The binder covers a surface of β-strands, their connecting loops and a short helical stretch on a MORN repeat variant from Flavobacteriaceae, where aromatic and aliphatic side chains lie among charged ones. The 82-residue minibinder meets it mainly through its second helix and last strand. All structures and binding outcomes here are computed, not measured.

Target sequence, possibly a single domain: MKKLLLILVLILFNHISAQEIKEVEMCDLKFETNSDSTEMTVYKNEKLLSGKYKISGVFPGQYSLTEFINGKAEGKAETFYEGVRIREKYFINGLPNGLWIEYDDTGKTIMRKIPYSNGIFHGIAWSYGNDSETYYWYGRIVSKDEYEKYQKN

Starting binder: MVDVWEVALSFYAKVMSLKEGEEATLRVEFDDGVTLEVKAKKENGKVKLRVRTEGEGFRRALKVLQNIMDLFMSQPSEIEFS

In silico complex, binder last:
Amino acid sequence: MKKLLLILVLILFNHISAQEIKEVEMCDLKFETNSDSTEMTVYKNEKLLSGKYKISGVFPGQYSLTEFINGKAEGKAETFYEGVRIREKYFINGLPNGLWIEYDDTGKTIMRKIPYSNGIFHGIAWSYGNDSETYYWYGRIVSKDEYEKYQKN
Amino acid sequence: MVDVWEVALSFYAKVMSLKEGEEATLRVEFDDGVTLEVKAKKENGKVKLRVRTEGEGFRRALKVLQNIMDLFMSQPSEIEFS
Repeated sequence: MKKLLLILVLILFNHISAQEIKEVEMCDLKFETNSDSTEMTVYKNEKLLSGKYKISGVFPGQYSLTEFINGKAEGKAETFYEGVRIREKYFINGLPNGLWIEYDDTGKTIMRKIPYSNGIFHGIAWSYGNDSETYYWYGRIVSKDEYEKYQKN
Repeated sequence: MVDVWEVALSFYAKVMSLKEGEEATLRVEFDDGVTLEVKAKKENGKVKLRVRTEGEGFRRALKVLQNIMDLFMSQPSEIEFS
């Protein structure tokens, strides 16, 4: 009984410690994408970032919450301005992926959608101000008709 | 009205057309004296970006810089601040 309780406490303590958020300033970071564009890696003082970070921006009131695995952003990253989430980003193996969303300063109105696949624009982009869609096919802008044709193949 | 995404895309397109050793500079001055300067140089097949900001940031400068960094993180590049 006592040994089982101690084991459970140790497991919980290690879990809590593993979720600790580290703090850095963006201006102390180096961002490097390799020559074949398969990895983007983030360093501080020549050391890879690893774990969960609050990255303070170069401007007051801005920060991002991002997780790194061996210097490479992974999963959802969120940007805040004056306590309001203004951006959602997604990463796989250090590269942009999925639908990135930009909000207005209230965090309630979507202002822009930017679709990524493996670091490249791919999908339907949209901007509120122009109320227009842009169709990307593996980094190239195409017409709506071309986009729909390519999807069928 | 200046679109912070279009500013970043315009600079991105300019930089991506650079030949080896060529340079491009984006300089934007915002109200209240906030400035953003991004110097890009094509070197050894990579884009080297140096980012300098002065003044206390506003959302427009933040958005331009964020969009620039987002565009270049998928290209052979190095981004550093000064």

Substitutions refer to the binder, and each variant is built on and compared with the baseline, the best design up to that point.

In p.Thr53Val+p.Glu78Ile, the original Thr53 grazes target Val58, while Glu78 forms a salt bridge with target Lys30 and lies against the like-charged target Glu32. The computed result is far worse than the baseline. No reliable bound arrangement emerges, so contacts cannot show which substitution is responsible.

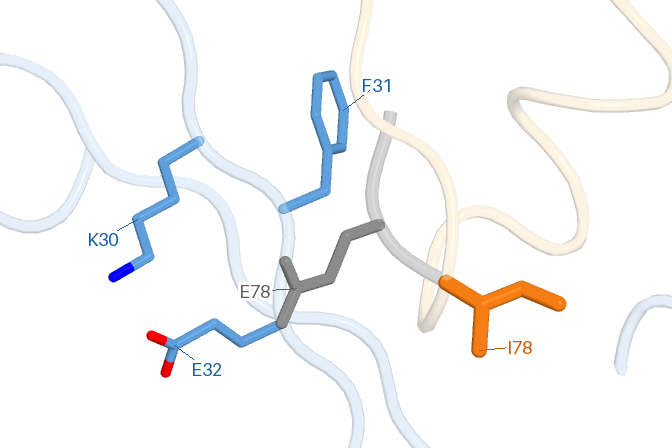
Close-up of p.Glu78Ile, with the old side chain in gray, the new one in orange and target Lys30, Phe31 and Glu32 in blue. In every panel, a dashed line is a polar contact in that particular model; the text counts only contacts that most of the models share.

The substitution p.Leu62Phe replaces a second-helix leucine resting on target Phe59 and Gln62. Association is predicted to be favored, and this variant becomes the baseline. Phe62 keeps those partners and also reaches target Met26, Gly57 and Val58, suggesting that the larger hydrophobic side chain fills this patch more completely.

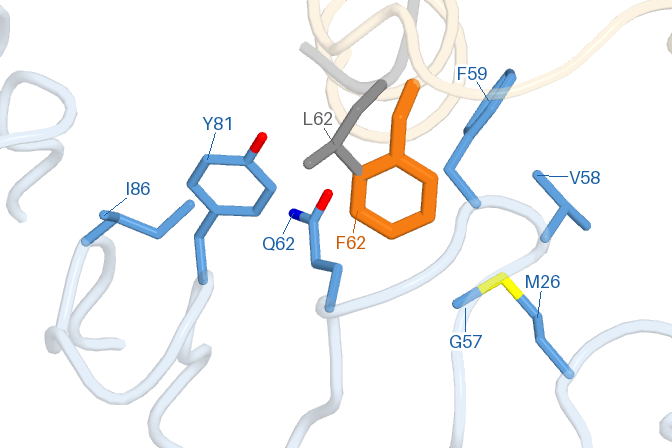
Close-up of p.Leu62Phe with target Met26, Val58, Phe59 and Gln62.

In p.Arg59Met+p.Gln66Arg, the outgoing Arg59 lies on target Tyr81 and pairs with target Asp105, and Gln66 leans on target Arg87. The pair weakens predicted binding. Met59 retains Tyr81 but cannot form the salt bridge, and Arg66 reaches target Glu102 at the cost of sitting beside the positive Arg87. Either may contribute, as may the loss of salt bridges from binder Asp3 to target Arg112 and binder Asp70 to target Lys89.

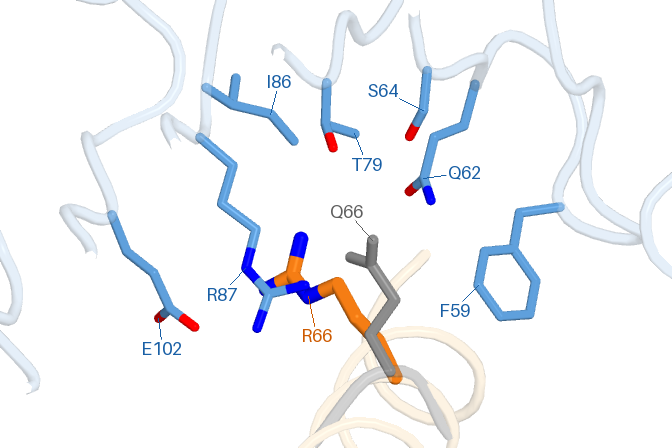
Close-up of p.Gln66Arg with target Gln62, Arg87 and Glu102.

The variant p.Gln66Thr changes only that glutamine beside target Arg87. Relative to the baseline, it is predicted to disfavor complex formation. Thr66 still touches Arg87, and binder Phe62 gains target Ile86, so the contacts do not explain the decline. Threonine's β-branched side chain may suit the helix less well.

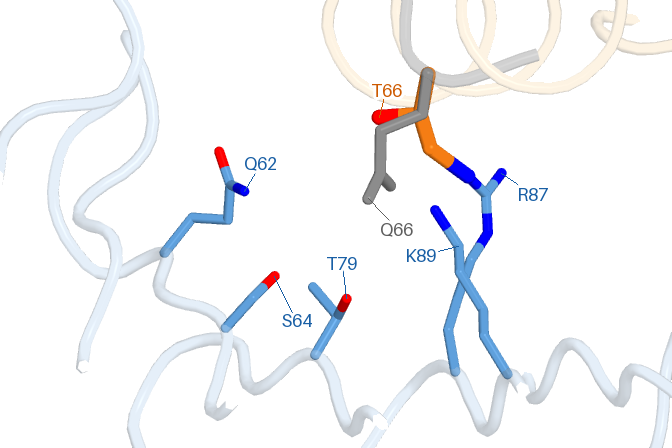
Close-up of p.Gln66Thr with target Gln62, Arg87 and Lys89.

With p.Lys63Arg+p.Met73Leu, the residues replaced are a lysine paired with target Asp105 and a methionine nestled among target Met40, Phe91, Pro96 and Trp100. The combination is predicted to be detrimental to binding. Arg63 bridges to both target Glu102 and Asp105, but Leu73 loses Met40, Trp100 and a backbone hydrogen bond to target Thr33, and the binder's salt bridges to target Lys30 and Glu32 disappear. Poorer filling of the pocket is a plausible cause, though it is not tested separately.

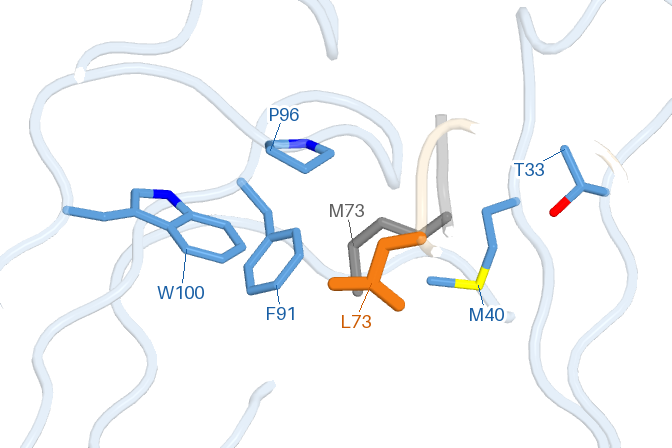
Close-up of p.Met73Leu with target Met40, Phe91, Pro96 and Trp100.

The variant p.Gly55Asp+p.Phe62Lys+p.Met73Phe+p.Glu80Pro alters a loop glycine with no lasting target contact, the phenylalanine on target Val58 and Phe59, the pocket methionine, and a glutamate paired with target Lys30. The prediction is far worse than for the baseline, and no dependable complex is obtained. A charge on a hydrophobic patch, a rigid ring in the pocket and a proline in a strand are all possible causes.

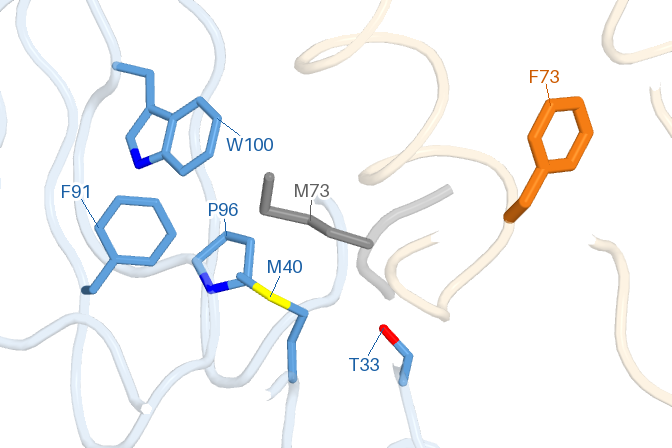
Close-up of p.Met73Phe, laid onto the baseline's pose, with target Met40, Phe91, Pro96 and Trp100.

The substitution p.Thr53Trp enlarges a third-strand residue that touches target Phe59 in this baseline. For the binder carrying it, predicted association is disfavored. Trp53 contacts target Val58 instead, so the added bulk appears to exchange partners without extending the interface.

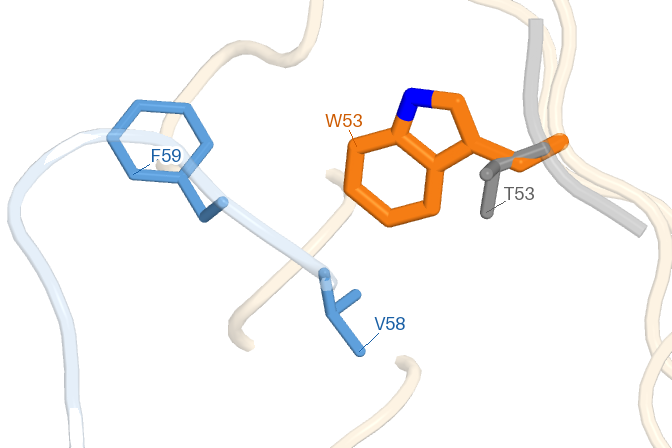
Close-up of p.Thr53Trp with target Val58 and Phe59.

In p.Asp3Glu+p.Gln66Glu+p.Asn67Tyr+p.Ser74Gly, the original Asp3 pairs with target Arg112, Gln66 rests on target Arg87, Asn67 only brushes target Arg87 and Glu102, and Ser74 hydrogen-bonds to target Ser37 and Gly119. The set improves predicted binding and is carried forward as the baseline.

Tyr67 now lies against target Glu102 and hydrogen-bonds to it, while Glu66 hydrogen-bonds to target Gln62. Gly74 keeps only the backbone bond to Ser37, Glu3 has no persistent partner, and binder Lys63 switches from target Asp105 to Glu102. The new hydrogen bonds may outweigh the losses, but no single substitution can be credited.

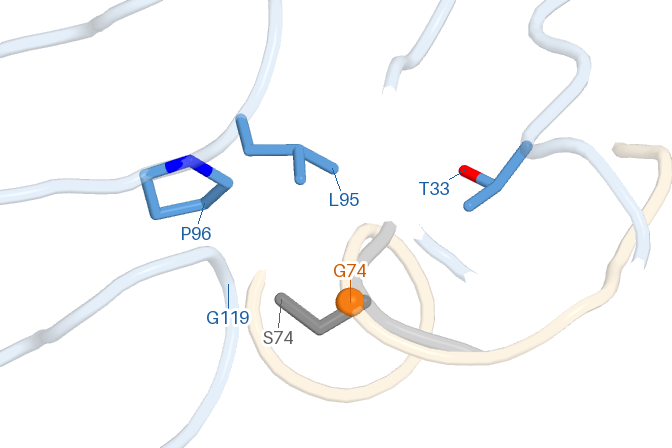
Close-up of p.Ser74Gly with target Leu95, Pro96 and Gly119.

The variant p.Thr53Phe+p.Tyr67Trp+p.Leu71Met+p.Ser77Tyr replaces the threonine near target Val58, the tyrosine bonded to target Glu102, a leucine on target Phe121, and a serine whose backbone pairs with target Thr33. In the model it strongly disfavors complex formation. No credible binding mode is found, and crowding by the larger rings remains a conjecture.

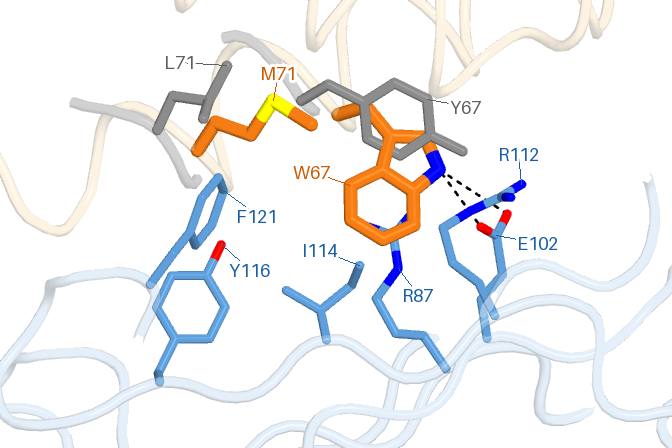
Close-up of p.Tyr67Trp+p.Leu71Met with target Glu102, Arg112, Ile114 and Phe121.

In p.Phe62Leu+p.Tyr67Phe+p.Ser77Met+p.Ile79Ala, Phe62 starts on target Val58 and Phe59, and Tyr67 on target Glu102. Ser77 and Ile79 pair by their backbones with target Thr33 and Phe31, and Ile79 also covers the Phe31 side chain. The set is predicted to be highly detrimental. The strand pairing survives, but Leu62 loses Val58, Phe67 lacks the hydroxyl for Glu102, and Ala79 no longer packs against Phe31. These losses probably add up, with the return to Leu62 undoing an earlier gain.

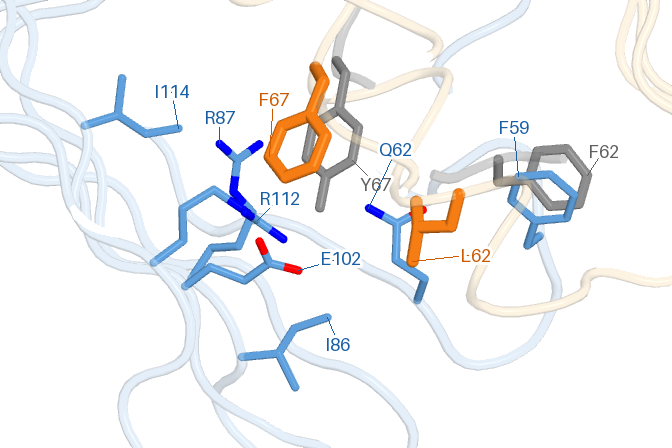
Close-up of p.Phe62Leu+p.Tyr67Phe with target Phe59, Gln62 and Glu102.

The variant p.Phe58Tyr+p.Phe62Tyr+p.Met69Arg+p.Asp70Glu changes Phe58, at the edge of target Phe59; Phe62, on target Val58 and Phe59; Met69, on target Met26 and Phe31; and Asp70, which pairs with target Arg87 and touches target Trp100 and Tyr116. The computed outcome is far worse than the baseline. Both tyrosines keep the old contacts, and Glu70 adds a salt bridge to target Lys89 while losing a backbone bond to Tyr116. Arg69 places a charge on hydrophobic residues and near the positive Lys89, making it a likely but unproven cause.

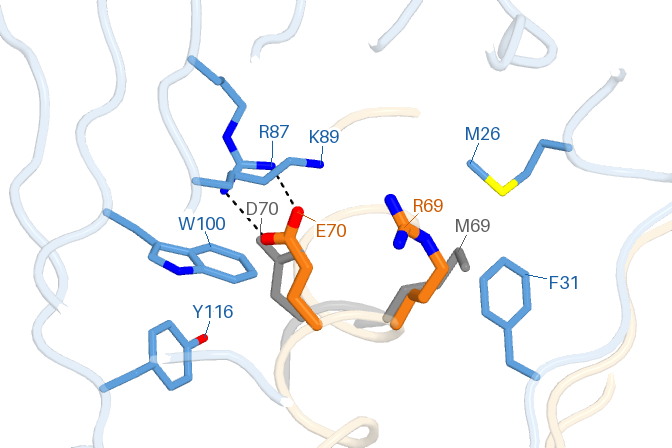
Close-up of p.Met69Arg+p.Asp70Glu with target Met26, Phe31, Arg87, Lys89 and Trp100.

The substitution p.Lys63Phe removes a lysine that pairs with target Glu102 but sits close to target Arg87. Predicted association is on par with the baseline, which is retained. Phe63 lies against Glu102, and nearby packing shifts around target Phe59 and Tyr81. The lost attraction may be offset by relief of the repulsion from Arg87.

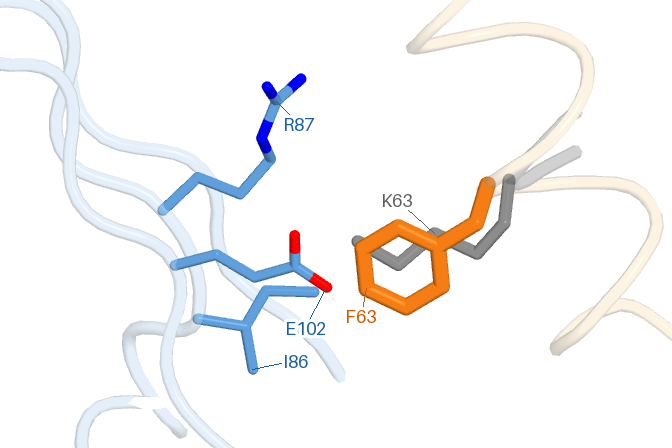
Close-up of p.Lys63Phe with target Ile86, Arg87 and Glu102.

In p.Lys63Leu+p.Glu66Arg, the same lysine is replaced along with the glutamate hydrogen-bonded to target Gln62. The pair weakens modelled binding. Leu63 hardly reaches target Glu102, while Arg66 gives up Gln62 and again bridges to Glu102 from beside target Arg87. Both variants with Arg66 fare worse, consistent with charge repulsion, although neither isolates it.

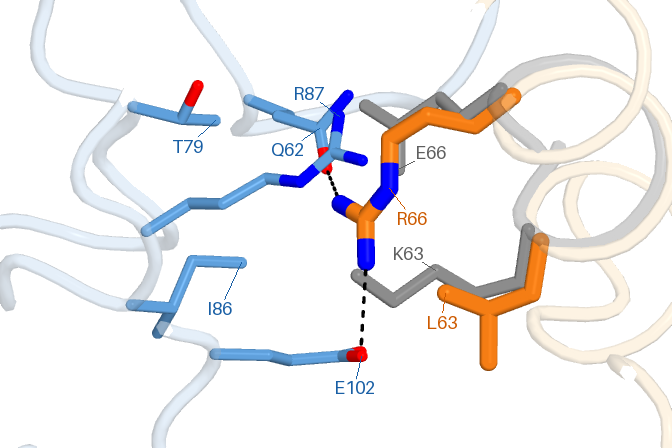
Close-up of p.Lys63Leu+p.Glu66Arg with target Gln62, Arg87 and Glu102.

The variant p.Val4Pro+p.Glu78Ile alters a first-helix valine with no stable target contact and the glutamate between target Lys30 and Glu32. It is predicted to favor complex formation and becomes the baseline.

Pro4 stays clear of the target, while Ile78 lies against both Lys30 and Glu32. Binder Glu56 gains target Pro60, and binder Glu80 loses its salt bridge to Lys30. Isoleucine suits a strand and removes the repulsion from Glu32, which may repay the lost charge pairing, though Pro4 could also contribute. The earlier decline with Ile78 may therefore reflect Val53 or the different background.

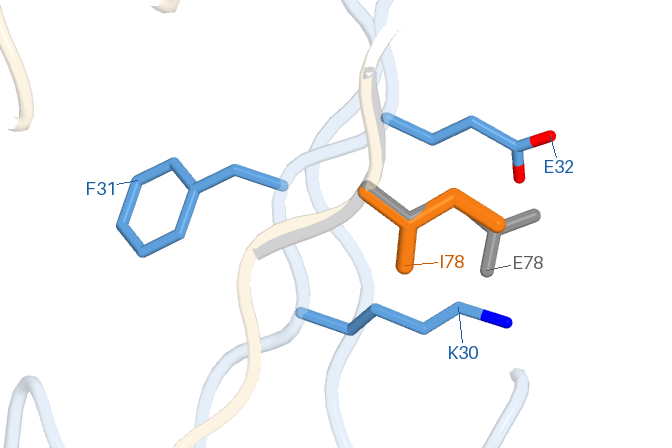
Close-up of p.Glu78Ile with target Lys30, Phe31 and Glu32.

In p.Gly57Ser+p.Phe62Met, the original Gly57 skims target Phe59, and Phe62 rests on target Val58 and Phe59. The pair is predicted to be roughly neutral and is not adopted. Ser57 hydrogen-bonds to the Val58 backbone and touches Phe59, and Met62 keeps the phenylalanine's partners, while binder Glu56 and Lys63 lose target Pro60 and Glu102, respectively. A long hydrophobic side chain apparently can stand in for the ring, at least alongside Ser57.

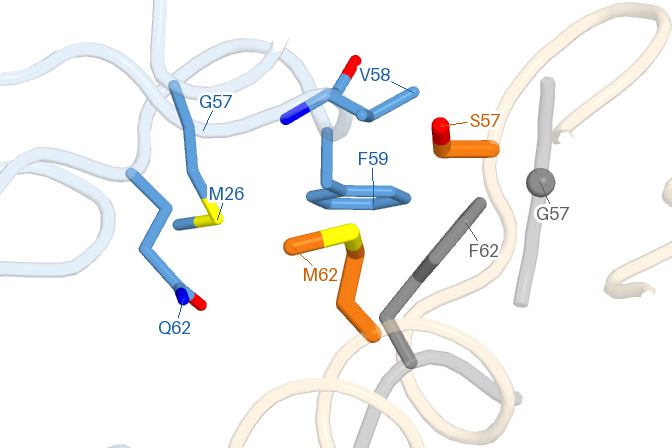
Close-up of p.Gly57Ser+p.Phe62Met with target Val58 and Phe59.

The substitution p.Phe81Leu shrinks a last-strand residue lying against target Met26, Cys27 and Val58. The computed result is far worse than the baseline. Leu81 keeps Met26 and Cys27 but loses Val58, and binder Glu56 leaves target Pro60. The ring probably spans the space between the target's short helix and its Val58 loop in a way leucine cannot.

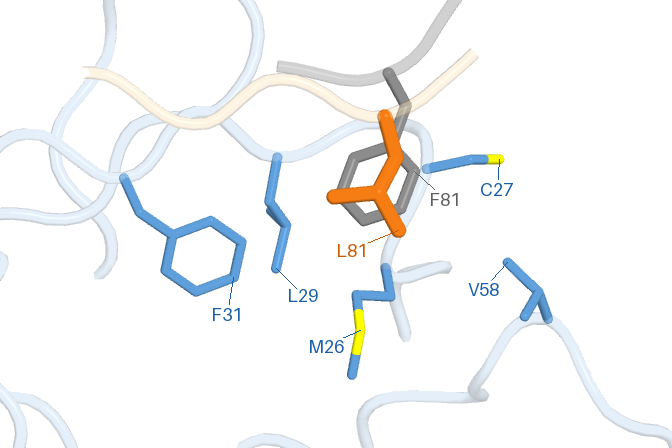
Close-up of p.Phe81Leu with target Met26, Cys27 and Val58.

The best design overall carries p.Asp3Glu+p.Val4Pro+p.Leu62Phe+p.Gln66Glu+p.Asn67Tyr+p.Ser74Gly+p.Glu78Ile. It is predicted to bind far better than the starting binder, with a confidently modelled interface.

Final binder: MVEPWEVALSFYAKVMSLKEGEEATLRVEFDDGVTLEVKAKKENGKVKLRVRTEGEGFRRAFKVLEYIMDLFMGQPSIIEFS

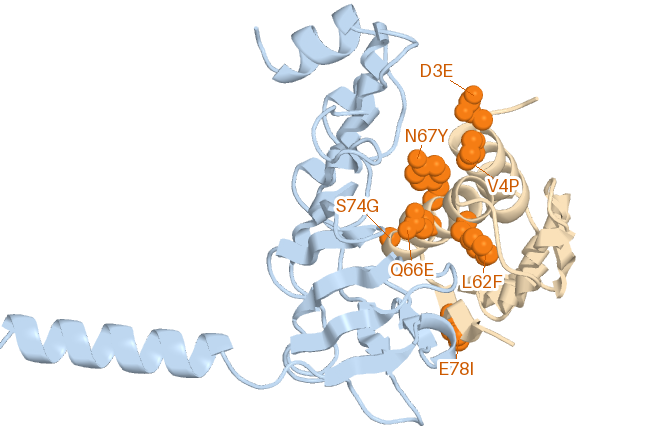
The final complex, with the target in pale blue, the binder in pale orange and side chains that differ from the start as orange spheres.

Against this target, the predictions favor large hydrophobic side chains around target Met26, Val58 and Phe59, most clearly phenylalanine at binder positions 62 and 81. The best design also keeps binder Met69 and Ile79 on target Phe31, Met73 in the pocket at target Phe91 and Pro96, and Trp5 and Leu71 on target Phe121. Backbone pairing at binder positions 77 and 79 joins the last strand to the target's own.

On the polar surface, the favored combination sets binder Arg59 against target Asp105, Asp70 against Arg87, Glu66 against Gln62 and Tyr67 against Glu102, with an uncharged Ile78 over Lys30 and Glu32. These preferences are less firmly established, and binder position 63 accepts phenylalanine as well as lysine. Single substitutions argue against leucine at binder positions 62 and 81, tryptophan at 53 and threonine at 66. Combined ones suggest also avoiding arginine at 66, charges on the hydrophobic patches, and replacement of Met73.